# Designing a minibinder against a DUF6990 protein

The target is a DUF6990 domain-containing protein from Micrococcales. Its binding site includes an arginine-bearing strand (R40, V41, R42 and T43), a stretch that presents H80 and the aromatic ring of F82, and a loop running into a helix (P129, G130, N131 and L132).

Target sequence: MTQPDVIETVRGLGWSVHRVAGGPECRFTLLDRMLTITPRVRTGSVQTLRLNPGVGTAAFDRAYDAVSGDRDRVTHPFLHDFGDTGTIRTDRLSEGDVRSACARILDWAAAQDLDQEVRRLSEAPTDSPGNLPVMHLAALALTGQLDRLREYAASFARGDRLGFVPYIDRGHLERAISHAMPRAADERDAPVA

Starting binder, 63 residues: MNPDEPVTFELDGYKYIALPAGDGPDDNVYDIPDLEAQPYIQPGVKVKSLEDLVEHPEEYVER

Every structure and change in binding described here is a computational prediction, and none has been measured.

In the starting model, binder D4 and D31 form salt bridges with target R42 and R40, respectively. Binder L19, P33 and I41 gather around target F82, binder Q38 hydrogen bonds to target H80, and binder Y14 rests against target S128 and P129. Each variant is made from, and compared with, the template, meaning the best design so far.

## Variant 1: D23N

Replacing binder D23 with asparagine lowers computed binding. The aspartate sits in a loop and only grazes target R42 and T43. Asparagine keeps its shape but removes its charge, and the variant has no reliably predicted position on the target. Weaker attraction to the nearby arginine is a possible cause, though so faint a contact is thin evidence. The starting design remains the template.

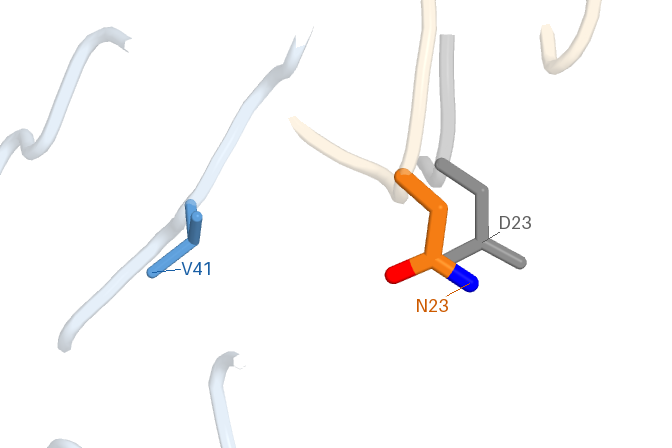
D23N near target V41, with the old side chain in gray, the new one in orange and the target in blue. In every panel, a dashed line is a polar contact in that particular model; a bond that most other predictions lack is treated as absent in the text.

## Variant 2: D27I

Computed binding also goes down with D27I. Binder D27 is a loop residue with no stable target contact, and the isoleucine variant cannot be placed with confidence. Exposing a hydrophobic group in place of a charge is often costly, but the contacts do not explain this result. The mutation is dropped.

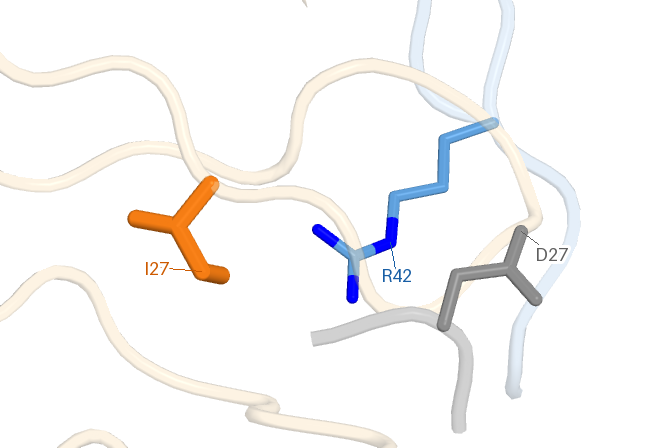
D27I near target R42, with the variant superimposed on the template's pose.

## Variant 3: Y14V and G44Q

Together, Y14V and G44Q raise computed binding. In the binder's second strand, the large tyrosine lies against target S128 and P129, whereas the compact valine meets P129 and G130. Binder loop position 44 goes from no lasting contact to a light touch on target G22 and R40.

The whole binder also shifts. Its E36 gains a salt bridge to target R120, its A37 moves from target L132 to N131, and its Y40 reaches target T38, while its Q38 loses one hydrogen bond to target H80. A smaller residue at position 14 may let the binder settle differently, but neither mutation is tested alone. Both enter the template.

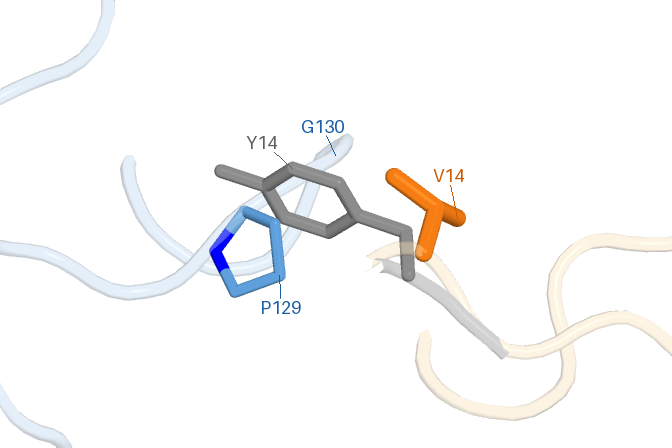
Y14V beside target P129 and G130, with the old binder superimposed on the new pose.

## Variant 4: D23E and A37V

With D23E and A37V, computed binding falls sharply. In the template, binder D23 shares a main-chain hydrogen bond with target T43, and binder A37 lies against target N131. Both loop residues grow, and no dependable pose results. Glutamate might disturb the backbone pairing, or branched valine might crowd the target surface, but the two effects cannot be separated. Neither mutation is kept.

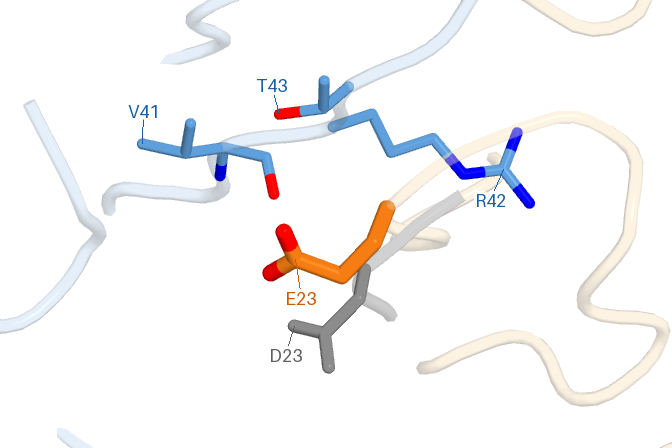
D23E with target V41, R42 and T43, shown by overlaying the variant on the template's pose.

## Variant 5: P25D

The P25D mutation sends computed binding up. The binder's loop proline brushes target R42, T43 and G44, while the aspartate brushes only T43. Binder A37 regains target L132, but three contacts disappear: binder V14 with target G130, binder D23 with target T43, and binder E36 with target R120.

These changes do not readily explain the gain. Aspartate frees the backbone from the proline ring and adds negative charge near a basic strand, and either could help. P25D is carried forward.

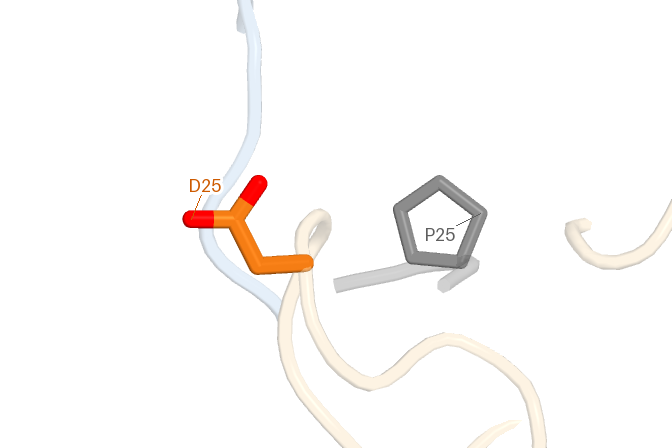
P25D, with the old binder overlaid on the new pose and no target residue close enough to draw.

## Variant 6: P3I and G24H

Computed binding drops steeply when P3I is combined with G24H. Both original loop residues act through their backbones, binder P3 hydrogen bonding to target R42 and binder G24 to the main chain of target T43. The variant's placement is uncertain. Proline restrains a backbone and glycine permits unusual bends, so either replacement could misalign these bonds. The template is unchanged.

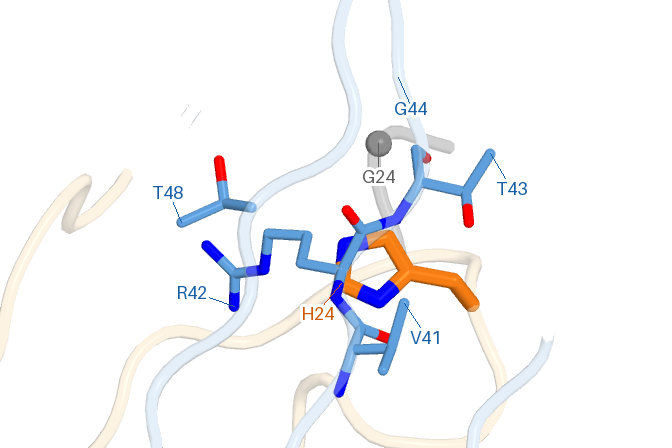
G24H among target V41, R42, T43, G44 and T48, with the variant set onto the template's pose.

## Variant 7: D31G

D31G causes a large fall in computed binding. From the binder's third strand, D31 forms a salt bridge with target R40. Glycine removes the carboxylate, and the prediction no longer settles on a trustworthy complex. The charge pair is probably an anchor, although glycine may also weaken the strand itself. D31 stays.

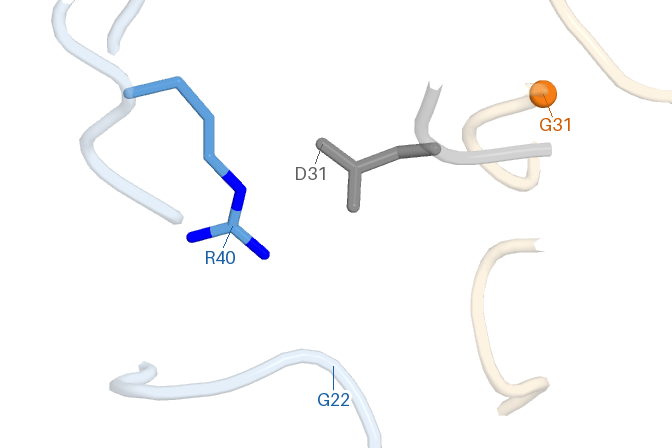
D31G near target G22 and R40, with the variant overlaid on the template's pose.

## Variant 8: G22L

Putting leucine in place of binder G22 takes computed binding far down. This loop glycine only skims target V41 and R42, yet the variant has no convincing pose. The loop may need a conformation that favors glycine, or it may lack room for leucine. A residue can evidently matter while making little contact, and the template keeps its glycine.

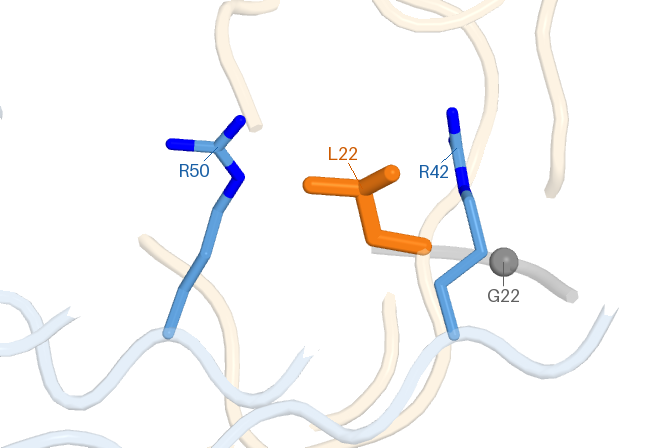
Binder G22L near target R42 and R50, with the variant placed in the template's pose.

## Variant 9: P39D

Computed binding goes up with P39D. In the template, this proline in the binder's fourth strand rests on target H76. The aspartate instead forms a salt bridge with target R73 and both touches and hydrogen bonds to target N131. A carboxylate appears to suit these polar neighbors, with which a proline ring cannot form such bonds.

Elsewhere, binder V14 recovers target G130, binder G24 pairs with the main chain of target V41, and binder D34 hydrogen bonds to the backbone of target N131. The variant becomes the template.

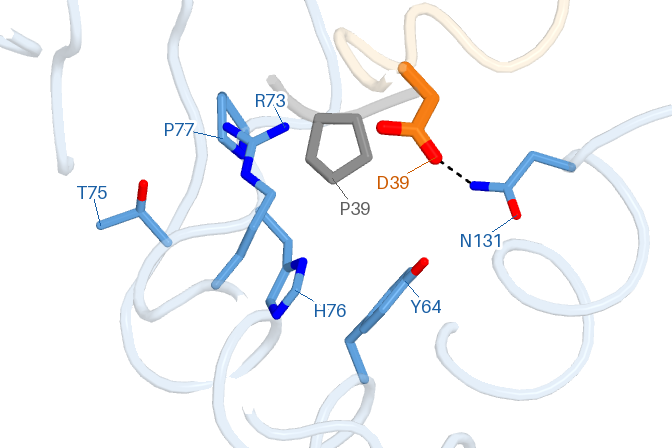
Binder P39D with target Y64, R73, T75, H76, P77 and N131.

## Variant 10: D23N

On the present template, D23N raises computed binding. Binder D23 now lies against target Q3. Asparagine preserves that contact and adds a hydrogen bond to the backbone of target V41, plausibly because its amide can donate a hydrogen where a carboxylate cannot. Binder V29 loses a backbone hydrogen bond to target R42, and binder Y40 leaves target T38.

The same mutation was unfavorable in variant 1, when this residue had different neighbors. Its value seems to depend on where the intervening mutations have placed the loop. N23 is retained.

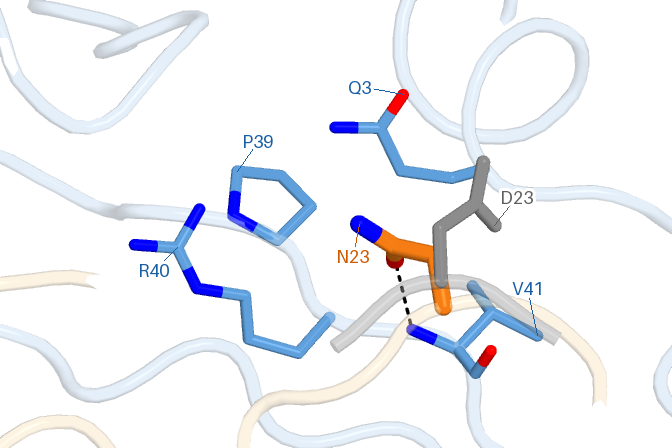
D23N beside target Q3, P39, R40 and V41.

## Variant 11: D31Y and Q38L

The pair D31Y and Q38L lowers computed binding greatly. Tyrosine cannot reproduce the salt bridge from binder D31 to target R40. Binder Q38, in the fourth strand, contacts target L79 and hydrogen bonds to target H80 through both its backbone and its side chain, and leucine lacks the amide needed for the latter bond. No reliable complex is predicted.

Variant 7 suggests that losing D31 could be enough, so the cost of Q38L alone is unknown. Both mutations are discarded.

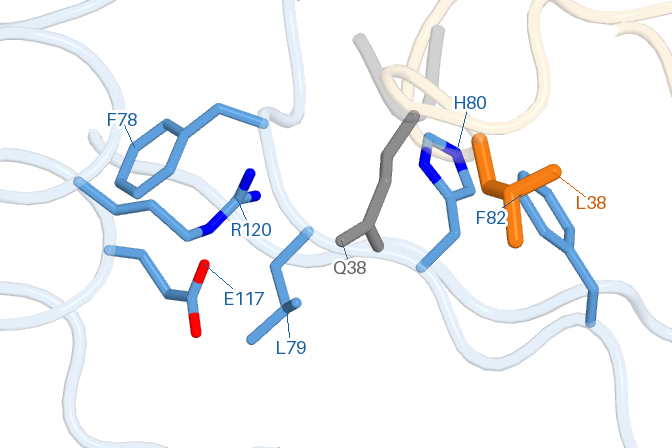
Q38L with target F78, L79, H80, F82, E117 and R120, the variant superimposed on the template's pose.

## Variant 12: I17M and L35P

Computed binding plunges with I17M and L35P. Binder I17, in the second strand, and binder L35, in a loop, both press against target F82, and the variant cannot be confidently positioned. Methionine is more flexible than isoleucine, while proline has less reach than leucine and constrains the backbone. Either might disrupt the fit around the aromatic ring, and neither is adopted.

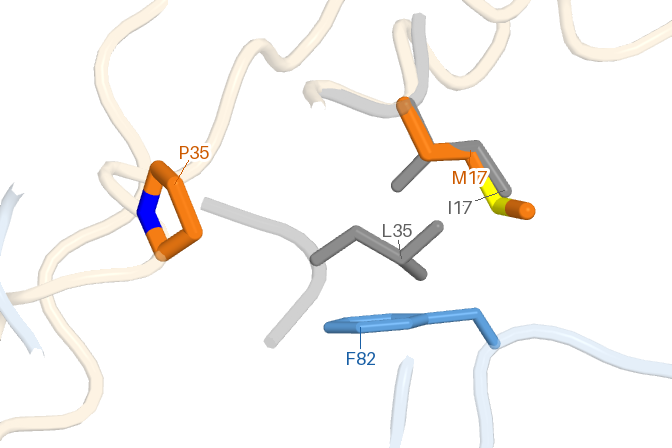
L35P and I17M around target F82, with the variant overlaid on the template's pose.

## Variant 13: D27I

Tried on the current template, D27I again brings computed binding down. By now binder D27 forms a salt bridge with target R42, whereas isoleucine offers that arginine only a backbone hydrogen bond. Binder V29 regains its backbone bond to target R42, and binder D4 loses one to target R50. Both tests of this mutation are consistent with a preference for negative charge near the arginines, and D27 remains.

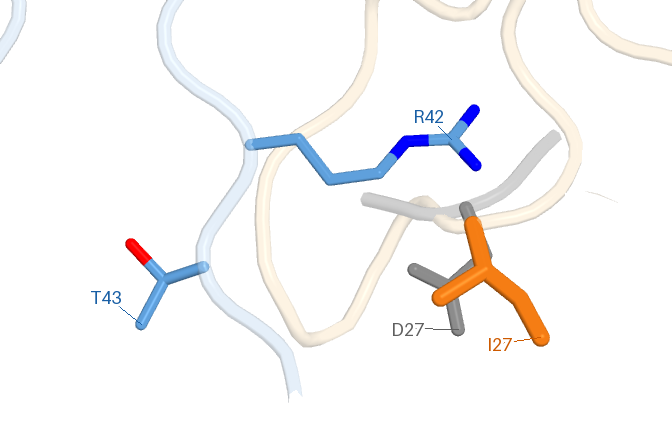
D27I beside target R42 and T43.

## Variant 14: D34S

Changing binder D34 to serine reduces computed binding. The aspartate, in the third strand, hydrogen bonds to the backbone of target N131. Serine makes no persistent contact, perhaps because it is too short. Binder A37 also loses target N131, binder V14 loses target G130, and binder P3 loses its backbone bond to target R42. D34 may therefore help seat other parts of the binder, and it is kept.

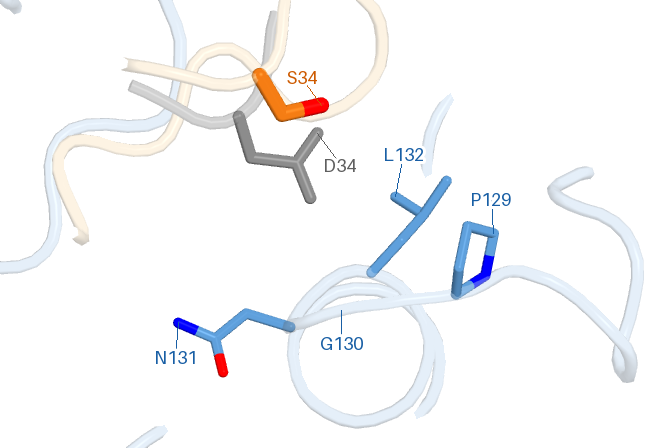
D34S facing target P129, G130, N131 and L132.

## Variant 15: P33V

With P33V, computed binding rises. Both proline and valine contact target F82 from the binder's third strand, but valine is better suited to strand geometry and may improve how this segment sits.

The contacts that change lie elsewhere. Binder A21 and G24 gain backbone hydrogen bonds to target R40 and R42, respectively, and binder P43 meets target A21. Binder Q44 leaves target R40, and binder P3 and D27 lose their bonds to target R42, so the D27 salt bridge is apparently dispensable here. V33 joins the template.

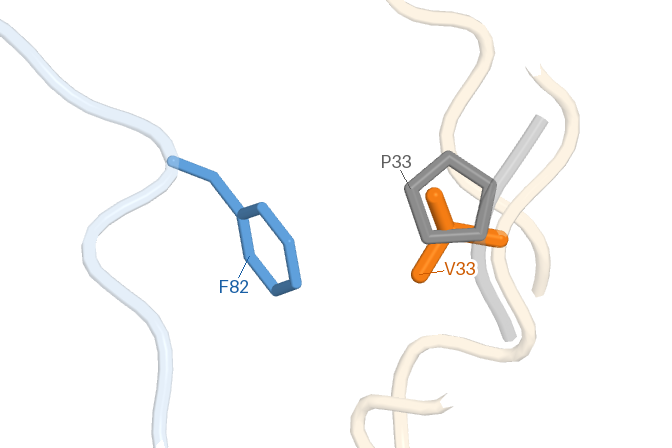
P33V against target F82.

## Variant 16: E62K

Computed binding holds about level with E62K. Neither glutamate nor lysine makes a sustained target contact from this loop near the binder's C terminus, which probably explains why the charge reversal is tolerated. Binder Y40 gains a backbone hydrogen bond to target R73 without evident benefit. The template stays as it is.

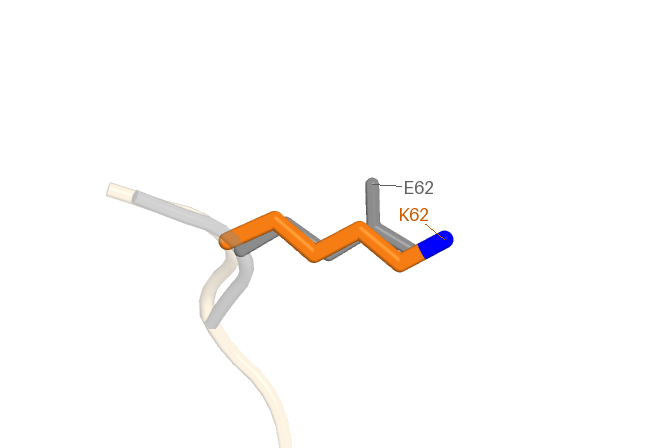
E62K, with no target residue near enough to be shown.

## The final design and what the target wants

The best design is variant 15, which carries Y14V, D23N, P25D, P33V, P39D and G44Q. Its computed binding is far above that of the starting design, and its interface is predicted with confidence.

Final sequence: MNPDEPVTFELDGVKYIALPAGNGDDDNVYDIVDLEAQDYIQPQVKVKSLEDLVEHPEEYVER

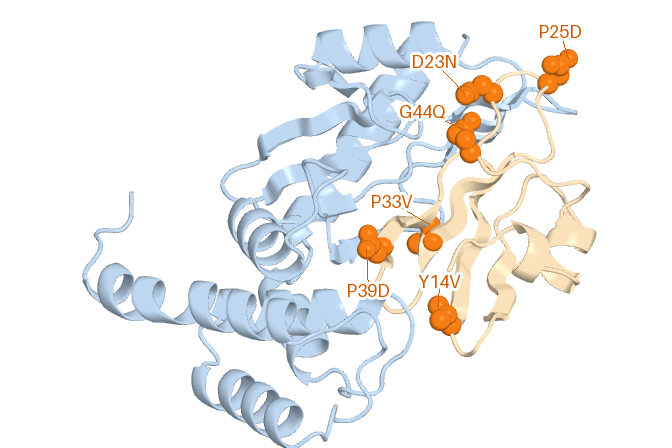
The final complex, with the target in pale blue, the binder in pale orange and the side chains that differ from the start as orange spheres.

The predictions favor acidic side chains opposite the target's arginines: binder D31 pairs with target R40, binder D4 with target R42, and binder E5 with target R50 and R89. Around target F82 they favor branched hydrophobic residues, supplied by binder I17, L19, V33 and L35, with binder Q38 alongside to hydrogen bond to target H80.

Target N131 is best matched by hydrogen bond acceptors, binder D34 and D39, while compact binder V14 and A37 cover target P129 to L132. Along target V41 to T43, the preferred binder loop has glycine at 22, asparagine at 23 once the loop is suitably placed, a backbone-bonding glycine at 24, and aspartate in place of proline at 25.

The predictions argue against removing the carboxylate at binder position 31 or 34 and against placing a bulky hydrophobic residue at 22 or 27. They also disfavor D23E with A37V, P3I with G24H, D31Y with Q38L, and I17M with L35P, although the share of each mutation within those pairs is unresolved.